Mutating a minibinder against Arabidopsis homoarginine-6-hydroxylase

The target is homoarginine-6-hydroxylase 2-ODD-C23.2 from Arabidopsis thaliana.

Target sequence: MVIYHRKVVFTYVRAKRFYHFLNIEMVTDFKSLLPVIDISPLLAKCDDFDMAEDAGVVEVVGKLDRACRDVGFFYVIGHGISDDLINKVKEMTHQFFELPYEEKLKIKITPTAGYRGYQRIGVNFTSGKQDMHEAIDCYREFKQGKHGDIGKVLEGPNQWPGNPQEYKDLMEKYIKLCTDLSRNILRGISLALGGSPYEFEGKMLRDPFWVMRIIGYPGVNQENVIGCGAHTDYGLLTLINQDDDKTALQVKNVDGDWIPAIPIPGSFICNIGDMLTILSNGVYQSTLHKVINNSPKYRVCVAFFYETNFEAEVEPLDIFKEKHPRKETSQVAKRVVYGQHLINKVLTTFANLVENS

Starting minibinder: DERVKRLIEMAEYLLKEAEELIKNGDLEEAIKAAEWLLLEVKYLIFLARMLMEQGDLEAARRLLQLATELINLAQEIVDLALKLNPDSEEAKRLLEEVKKLIDRLEQLLEEIKN

Computed backbone of the complex, before any changes:
Amino acid sequence: MVIYHRKVVFTYVRAKRFYHFLNIEMVTDFKSLLPVIDISPLLAKCDDFDMAEDAGVVEVVGKLDRACRDVGFFYVIGHGISDDLINKVKEMTHQFFELPYEEKLKIKITPTAGYRGYQRIGVNFTSGKQDMHEAIDCYREFKQGKHGDIGKVLEGPNQWPGNPQEYKDLMEKYIKLCTDLSRNILRGISLALGGSPYEFEGKMLRDPFWVMRIIGYPGVNQENVIGCGAHTDYGLLTLINQDDDKTALQVKNVDGDWIPAIPIPGSFICNIGDMLTILSNGVYQSTLHKVINNSPKYRVCVAFFYETNFEAEVEPLDIFKEKHPRKETSQVAKRVVYGQHLINKVLTTFANLVENS
Amino acid sequence: DERVKRLIEMAEYLLKEAEELIKNGDLEEAIKAAEWLLLEVKYLIFLARMLMEQGDLEAARRLLQLATELINLAQEIVDLALKLNPDSEEAKRLLEEVKKLIDRLEQLLEEIKN
């Protein structure tokens, strides 16, 4: 306990110093800062049947509720994933993206590879504008036939970078940890919405699909280069592991202002997605965000997307309809089939990629 | 009310599926089913506590009895898994969960008596 309290204070002070160093002339308006949440009390109790009554959990749940009602983005500290692993994921990703183009193409996206693999710089567009990044797309692997004809297009293994077998093993370990972390954060979010801890682990949610985008943003010599255009995330929860030494991610707050998500070493940036908006009956809204690059340095970002079950028909959960009767009609009324939407997006993205090559 | 009905139906389905997986020797899938059985037990316990707080002790008792059936099956799966692979970290973790849930379930059943 004492060690956790000391680490929390130290990390929080470092975050404030980063904001001051990066914004020497800023007006010191803290309403433009993302919340920093130490979730270690939640993780200590998240497997206990009486976690909802633990005072530490109650405190974390309150912070999650405020963050999700306000900006929908927050830093996560006390998550239990080692700094060594978090940094090694980024280091090995830097090494891959530094390879010659011909080497990266060995794992390029193809239909035969289940639409998994490498995408070169400049083939992705958001809202008609070119995104200046390269990426590796990875999806949860599943047994042949598990998701019927719809899932067939995504069957097969992920294409991991070649020679170091270590990359594949490292990333599979990392994905397992991110999956567990996301589930545990969602138990806190479920409590924040007034449900049981397990509302996001019901029949259509307890065997979650996941998506991972491993993204490289080339350095630029000019200002305001679009690395990734403004969008919301589709799933439930996103964990972002990014390089520590510059700010490029911007988040749109409830006042309509774009605020910077300044990297905090050792943290994840965490945000909610469209499926969580639907499931919460609109209580939590997914958040527009973008990547604007102003740095000559190459920047890596590894985004893990925690989703529903592939076959889920997503609609507001009954308990949240009861506890939070709806006043907004358009978005929350939708019933969405996750897997069909995912496949449509995958096929559309690939078709556009081929057209723009 | 409707949530309780669906929960009972899901628990009965998981019980049947787990029994078949054990019979067919699909141990890895059976362990995953045990994990889901324990998740259902946690949800049943949460709902039972809400019903006790509302004074509906008979409904709470039925949920706890179903939870007992699920725990017993999960324990059988975990015991088998540890017999076949004593070093399974997943089975060891599940065994600890089973013990904690049994204790909690017994506590709640005693509270209903009073």

All structures and effects on binding described here are computed, not measured.

1. Here M10W/Y13E raises predicted binding. In the binder's first helix, M10 rests against target K203, and the larger tryptophan also reaches target G202. Binder Y13 has no stable partner, whereas glutamate forms a salt bridge with K203. Either the added surface or the charge pairing could be responsible, and both mutations enter the working design.

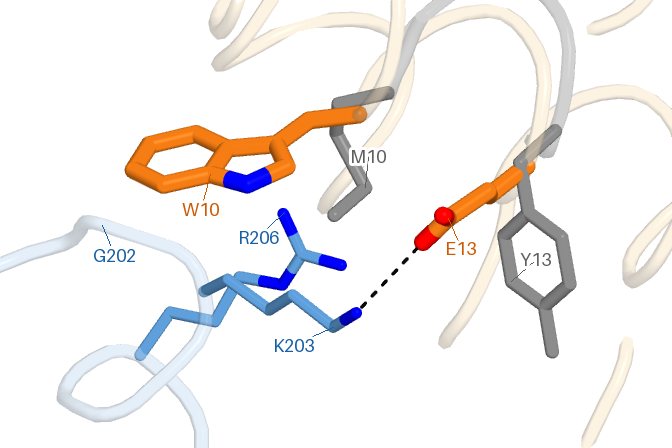
M10W/Y13E beside target G202, K203 and R206, with old side chains in gray, new ones in orange and target residues in blue. Here and below, any dashes link polar atoms that lie close in one sampled model; only those that persist from model to model count as bonds in the text.

2. What W10I/E17Y produces is tighter modelled binding. Isoleucine gives up the tryptophan's contacts and only grazes target R206, while binder position 17 stays disengaged. The benefit may be indirect, since binder L14 now lies against R206 and binder E40 pairs with its charge. Both mutations are kept.

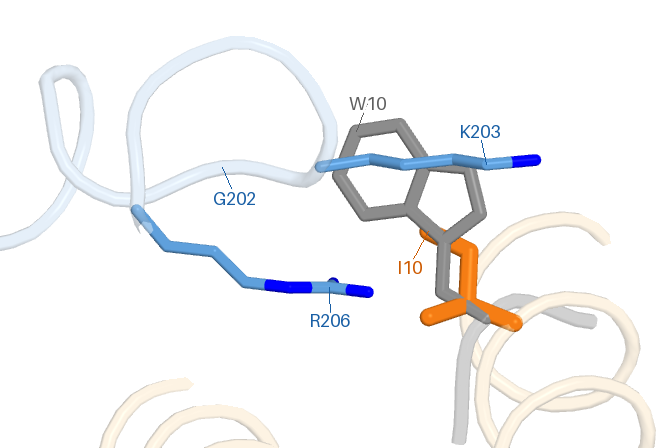
W10I with target G202, K203 and R206.

3. In the calculations, I10F/Y17E appears to compromise binding. Phenylalanine reaches target K203, but the glutamate finds no partner, and binder L14 leaves target R206. That loss may outweigh a new salt bridge between binder R3 and target E322. The working design is unchanged.

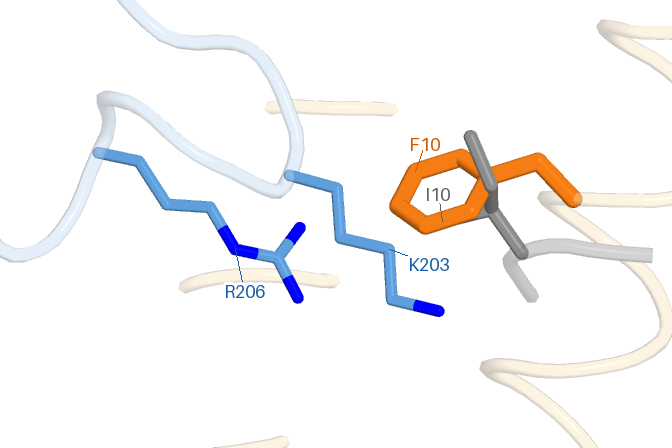
I10F with target K203 and R206.

4. The model indicates that I10R/Y17E/L47A slightly weakens the interface. Binder E17 now bridges to target K203 and R206, while binder R10 and A47 make no lasting contact. The new pairings may be offset by losses along the binder's second helix, including the salt bridge from E40 to target R206 and the contact of Y43 with target S196. The candidate is set aside.

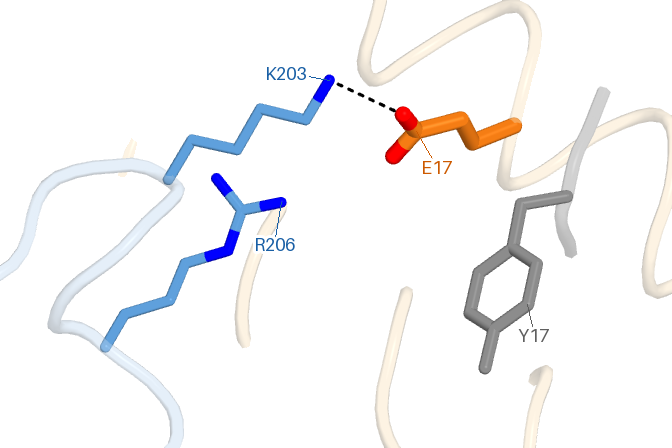
Y17E with target K203 and R206.

5. Here L39Y/K42L/R49Y sharply lowers predicted binding. All three positions engage the target from the binder's second helix: L39 meets target E201, K42 lies against target F49 and Y198, and R49 bonds to the F49 backbone and pairs with target E53. The candidate cannot be placed reliably on the target, so its contacts are unknown and no single mutation can be blamed. None is retained.

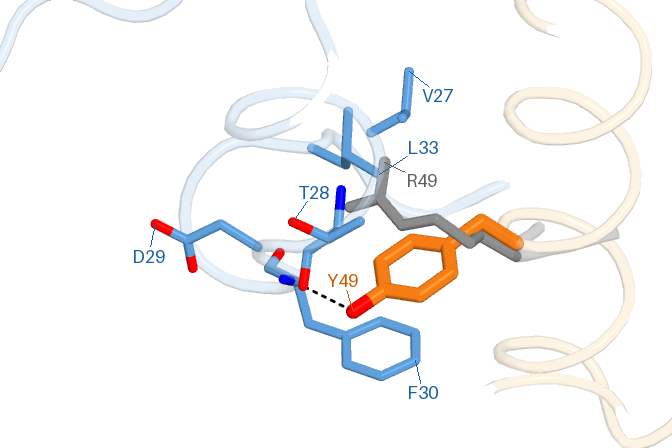
R49Y, with the old binder overlaid on the new pose, near target V27, T28, D29, F30 and L33.

6. What E13K/F46Q/R49H yields is much weaker computed binding. The mutations reverse the charge facing target K203, remove an aromatic ring from target S196 and P197, and replace the arginine paired with target E53. Each is a plausible cost, but the resulting pose is too uncertain to interpret. The working design stands.

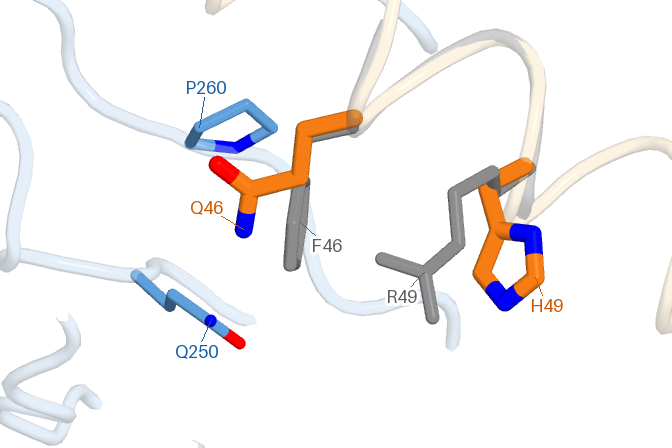
F46Q/R49H, with the old binder overlaid on the new pose, near target Q250 and P260.

7. By the prediction, I10A/Y17E/A30L/L47E appears to boost binding greatly. Binder E17 gains a salt bridge to target R206 as binder L14 and E40 release it. Binder R3 also pairs with target E199, and binder E13 settles against target K203. However, neither A10 nor L30 of the binder holds a target contact, and its E47 brings a like charge near E199. The contacts do not account for so large a gain, and all four mutations are carried forward together.

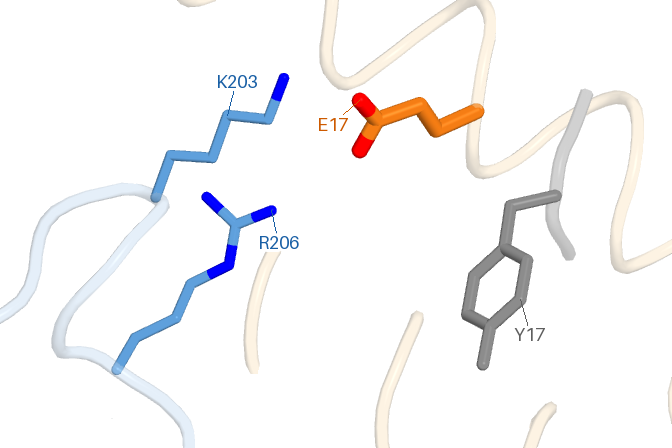
Y17E beside target K203 and R206.

8. The model finds that E13W/K42N/F46Y greatly weakens the interface. Tryptophan still touches target K203 but cannot form the glutamate's salt bridge. Asparagine keeps the lysine's contact with target Y198, and tyrosine stays on target S196 and P197 while losing target A52. The missing charge pair is a reasonable suspect, as in candidate 6, though neither isolates it. These mutations are dropped.

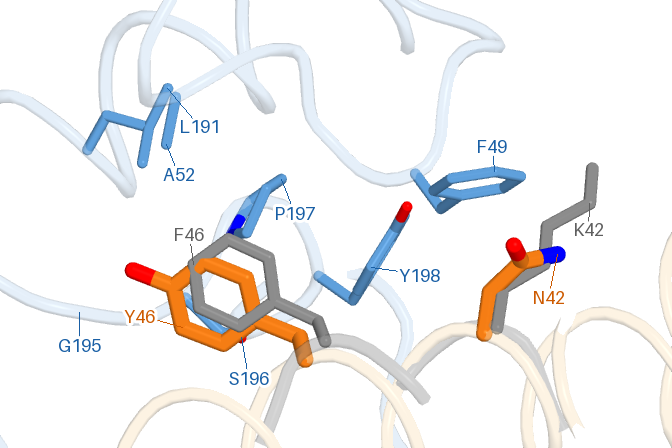
K42N/F46Y among target residues including F49, A52, S196, P197 and Y198.

9. Here E47Y/E53R slightly raises predicted binding. Both binder glutamates sit near acidic target residues. Tyrosine instead lies against target S196 and hydrogen-bonds to its backbone and to target E199, while the binder's new R53 forms a salt bridge with the target's E53. Relief of repulsion probably contributes, and both mutations join the working design.

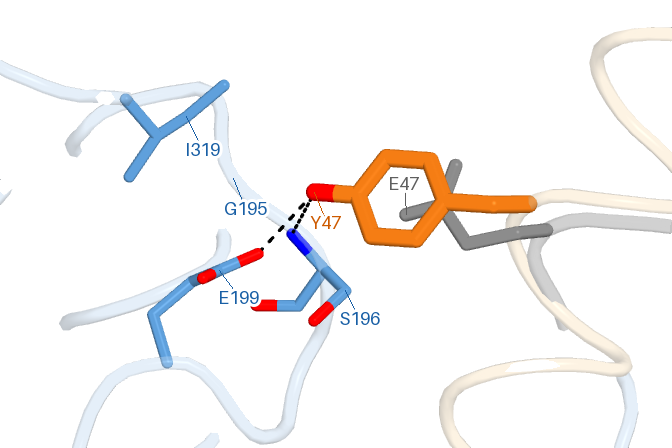
E47Y with target G195, S196, E199 and I319.

10. What A10L/Y47L/R53E produces is far weaker modelled binding. Binder L10 gains contact with target K203, but binder L47 loses all the tyrosine's interactions, and the restored glutamate again faces target E53. Binder R3 and R6 also lose their salt bridges to target E322. These polar losses seem to outweigh the added packing, and the candidate is discarded.

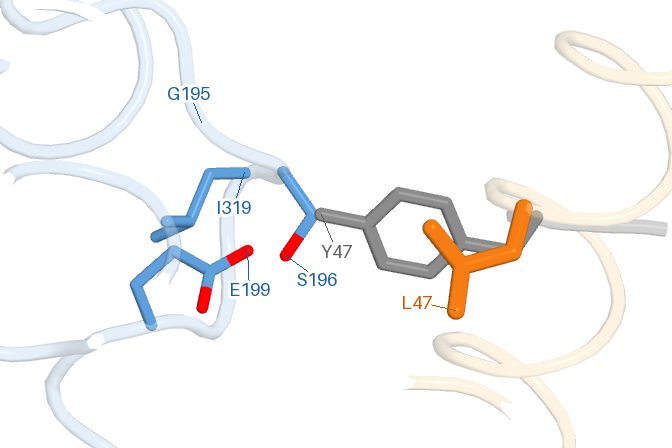
Y47L with target G195, S196, E199 and I319.

11. As computed, E2P/A10R/I45F appears to boost binding. None of the replaced residues has a stable target contact. Binder F45 now meets target F49, a pairing of aromatic side chains, while binder R10 brushes target Y198, E201 and G202, and the proline remains uninvolved. Binder R49 and R104 also gain salt bridges to target D50. A better fit to the target loop bearing F49 and D50 may explain the result, and all three mutations are kept.

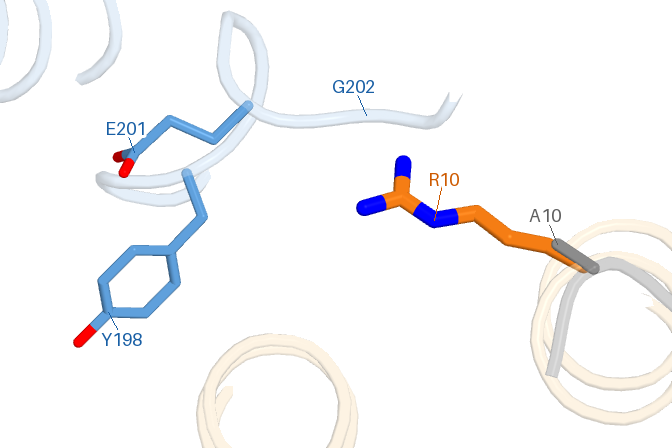
A10R with target Y198, E201 and G202.

12. According to the model, K42V weakens the interface. Valine preserves the lysine's contact with target Y198 and adds target F49, although binder E13 no longer packs against target K203. The local contacts offer no clear explanation. A β-branched residue may suit this helical site less well than the long, flexible lysine, which stays in the working design.

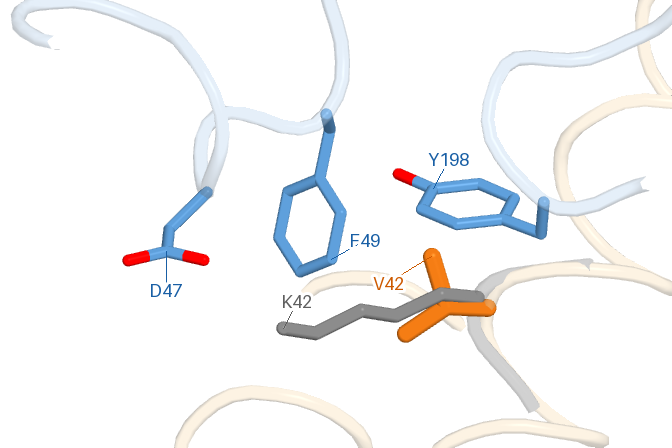
K42V with target D47, F49 and Y198.

13. Here E40D lowers predicted binding. Binder E40 has no steady partner in the working design, whereas aspartate forms a salt bridge with target R206. Elsewhere, binder E13 again loses its packing against target K203, and binder R3 approaches the like charge of target K323. Those shifts, or aspartate's lower helix propensity, may cost more than the bridge returns. Glutamate is retained.

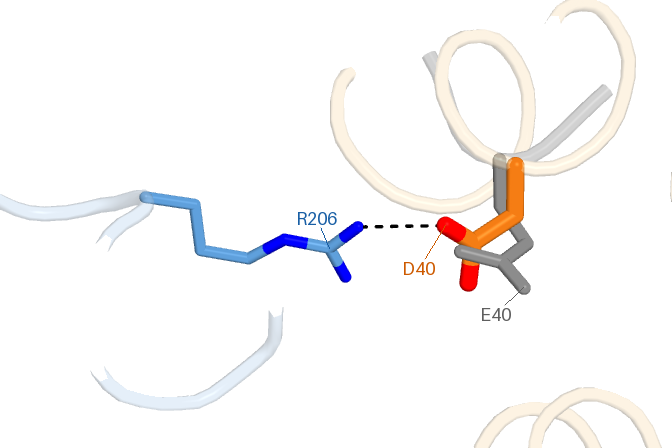
E40D with target R206.

14. What L39I gives is slightly tighter computed binding. Isoleucine touches target Y198 and E201 just as leucine does, so the effect is probably indirect. Binder R10 now hydrogen-bonds to the backbones of both residues and rests against target G202, although binder E17 loses a salt bridge to target K203 and binder Y43 releases target E199. The mutation is kept.

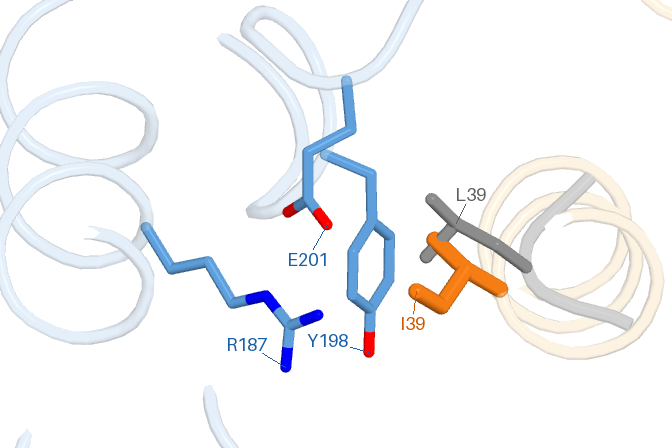
L39I with target R187, Y198 and E201.

Candidate 14 is the best design overall. It carries E2P/M10R/Y13E/A30L/L39I/I45F/L47Y/E53R, has a confidently modelled interface, and is predicted to bind far better than the starting design.

Final sequence: DPRVKRLIERAEELLKEAEELIKNGDLEELIKAAEWLLIEVKYLFFYARMLMRQGDLEAARRLLQLATELINLAQEIVDLALKLNPDSEEAKRLLEEVKKLIDRLEQLLEEIKN

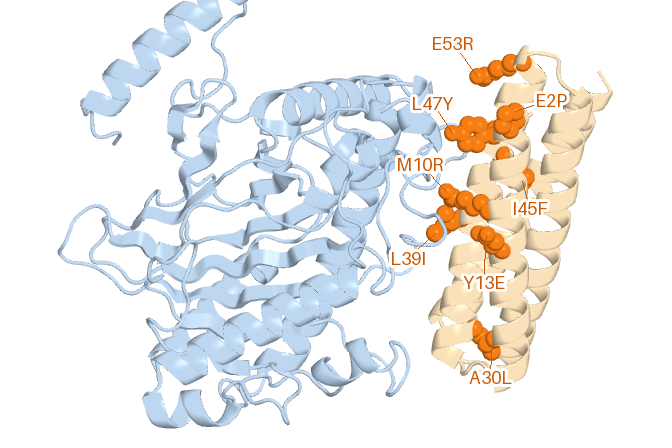
The final complex, with the target in pale blue, the binder in pale orange and side chains that differ from the start as orange spheres.

The predictions favor a binder whose second helix lays aromatic and hydrophobic side chains across the target's loops: W36 on target R206 and D207, I39 and Y43 on target Y198, F45 on target F49, and F46 on target S196 and P197. Binder Y47 and R10 add hydrogen bonds to the target backbone. Around this core, complementary charges are preferred, with binder E13 facing target K203, binder R49 and R53 facing target E53, and binder R49 and R104 facing target D50.

Single mutations support lysine over valine at binder position 42, glutamate over aspartate at 40 and, slightly, isoleucine over leucine at 39. The other preferences rest on combined mutations or modelled contacts alone. The predictions disfavor combinations that strip the charge from binder E13, K42 or R49, or that remove Y47 and R53 together, and they caution against adopting a mutation merely because it adds a contact.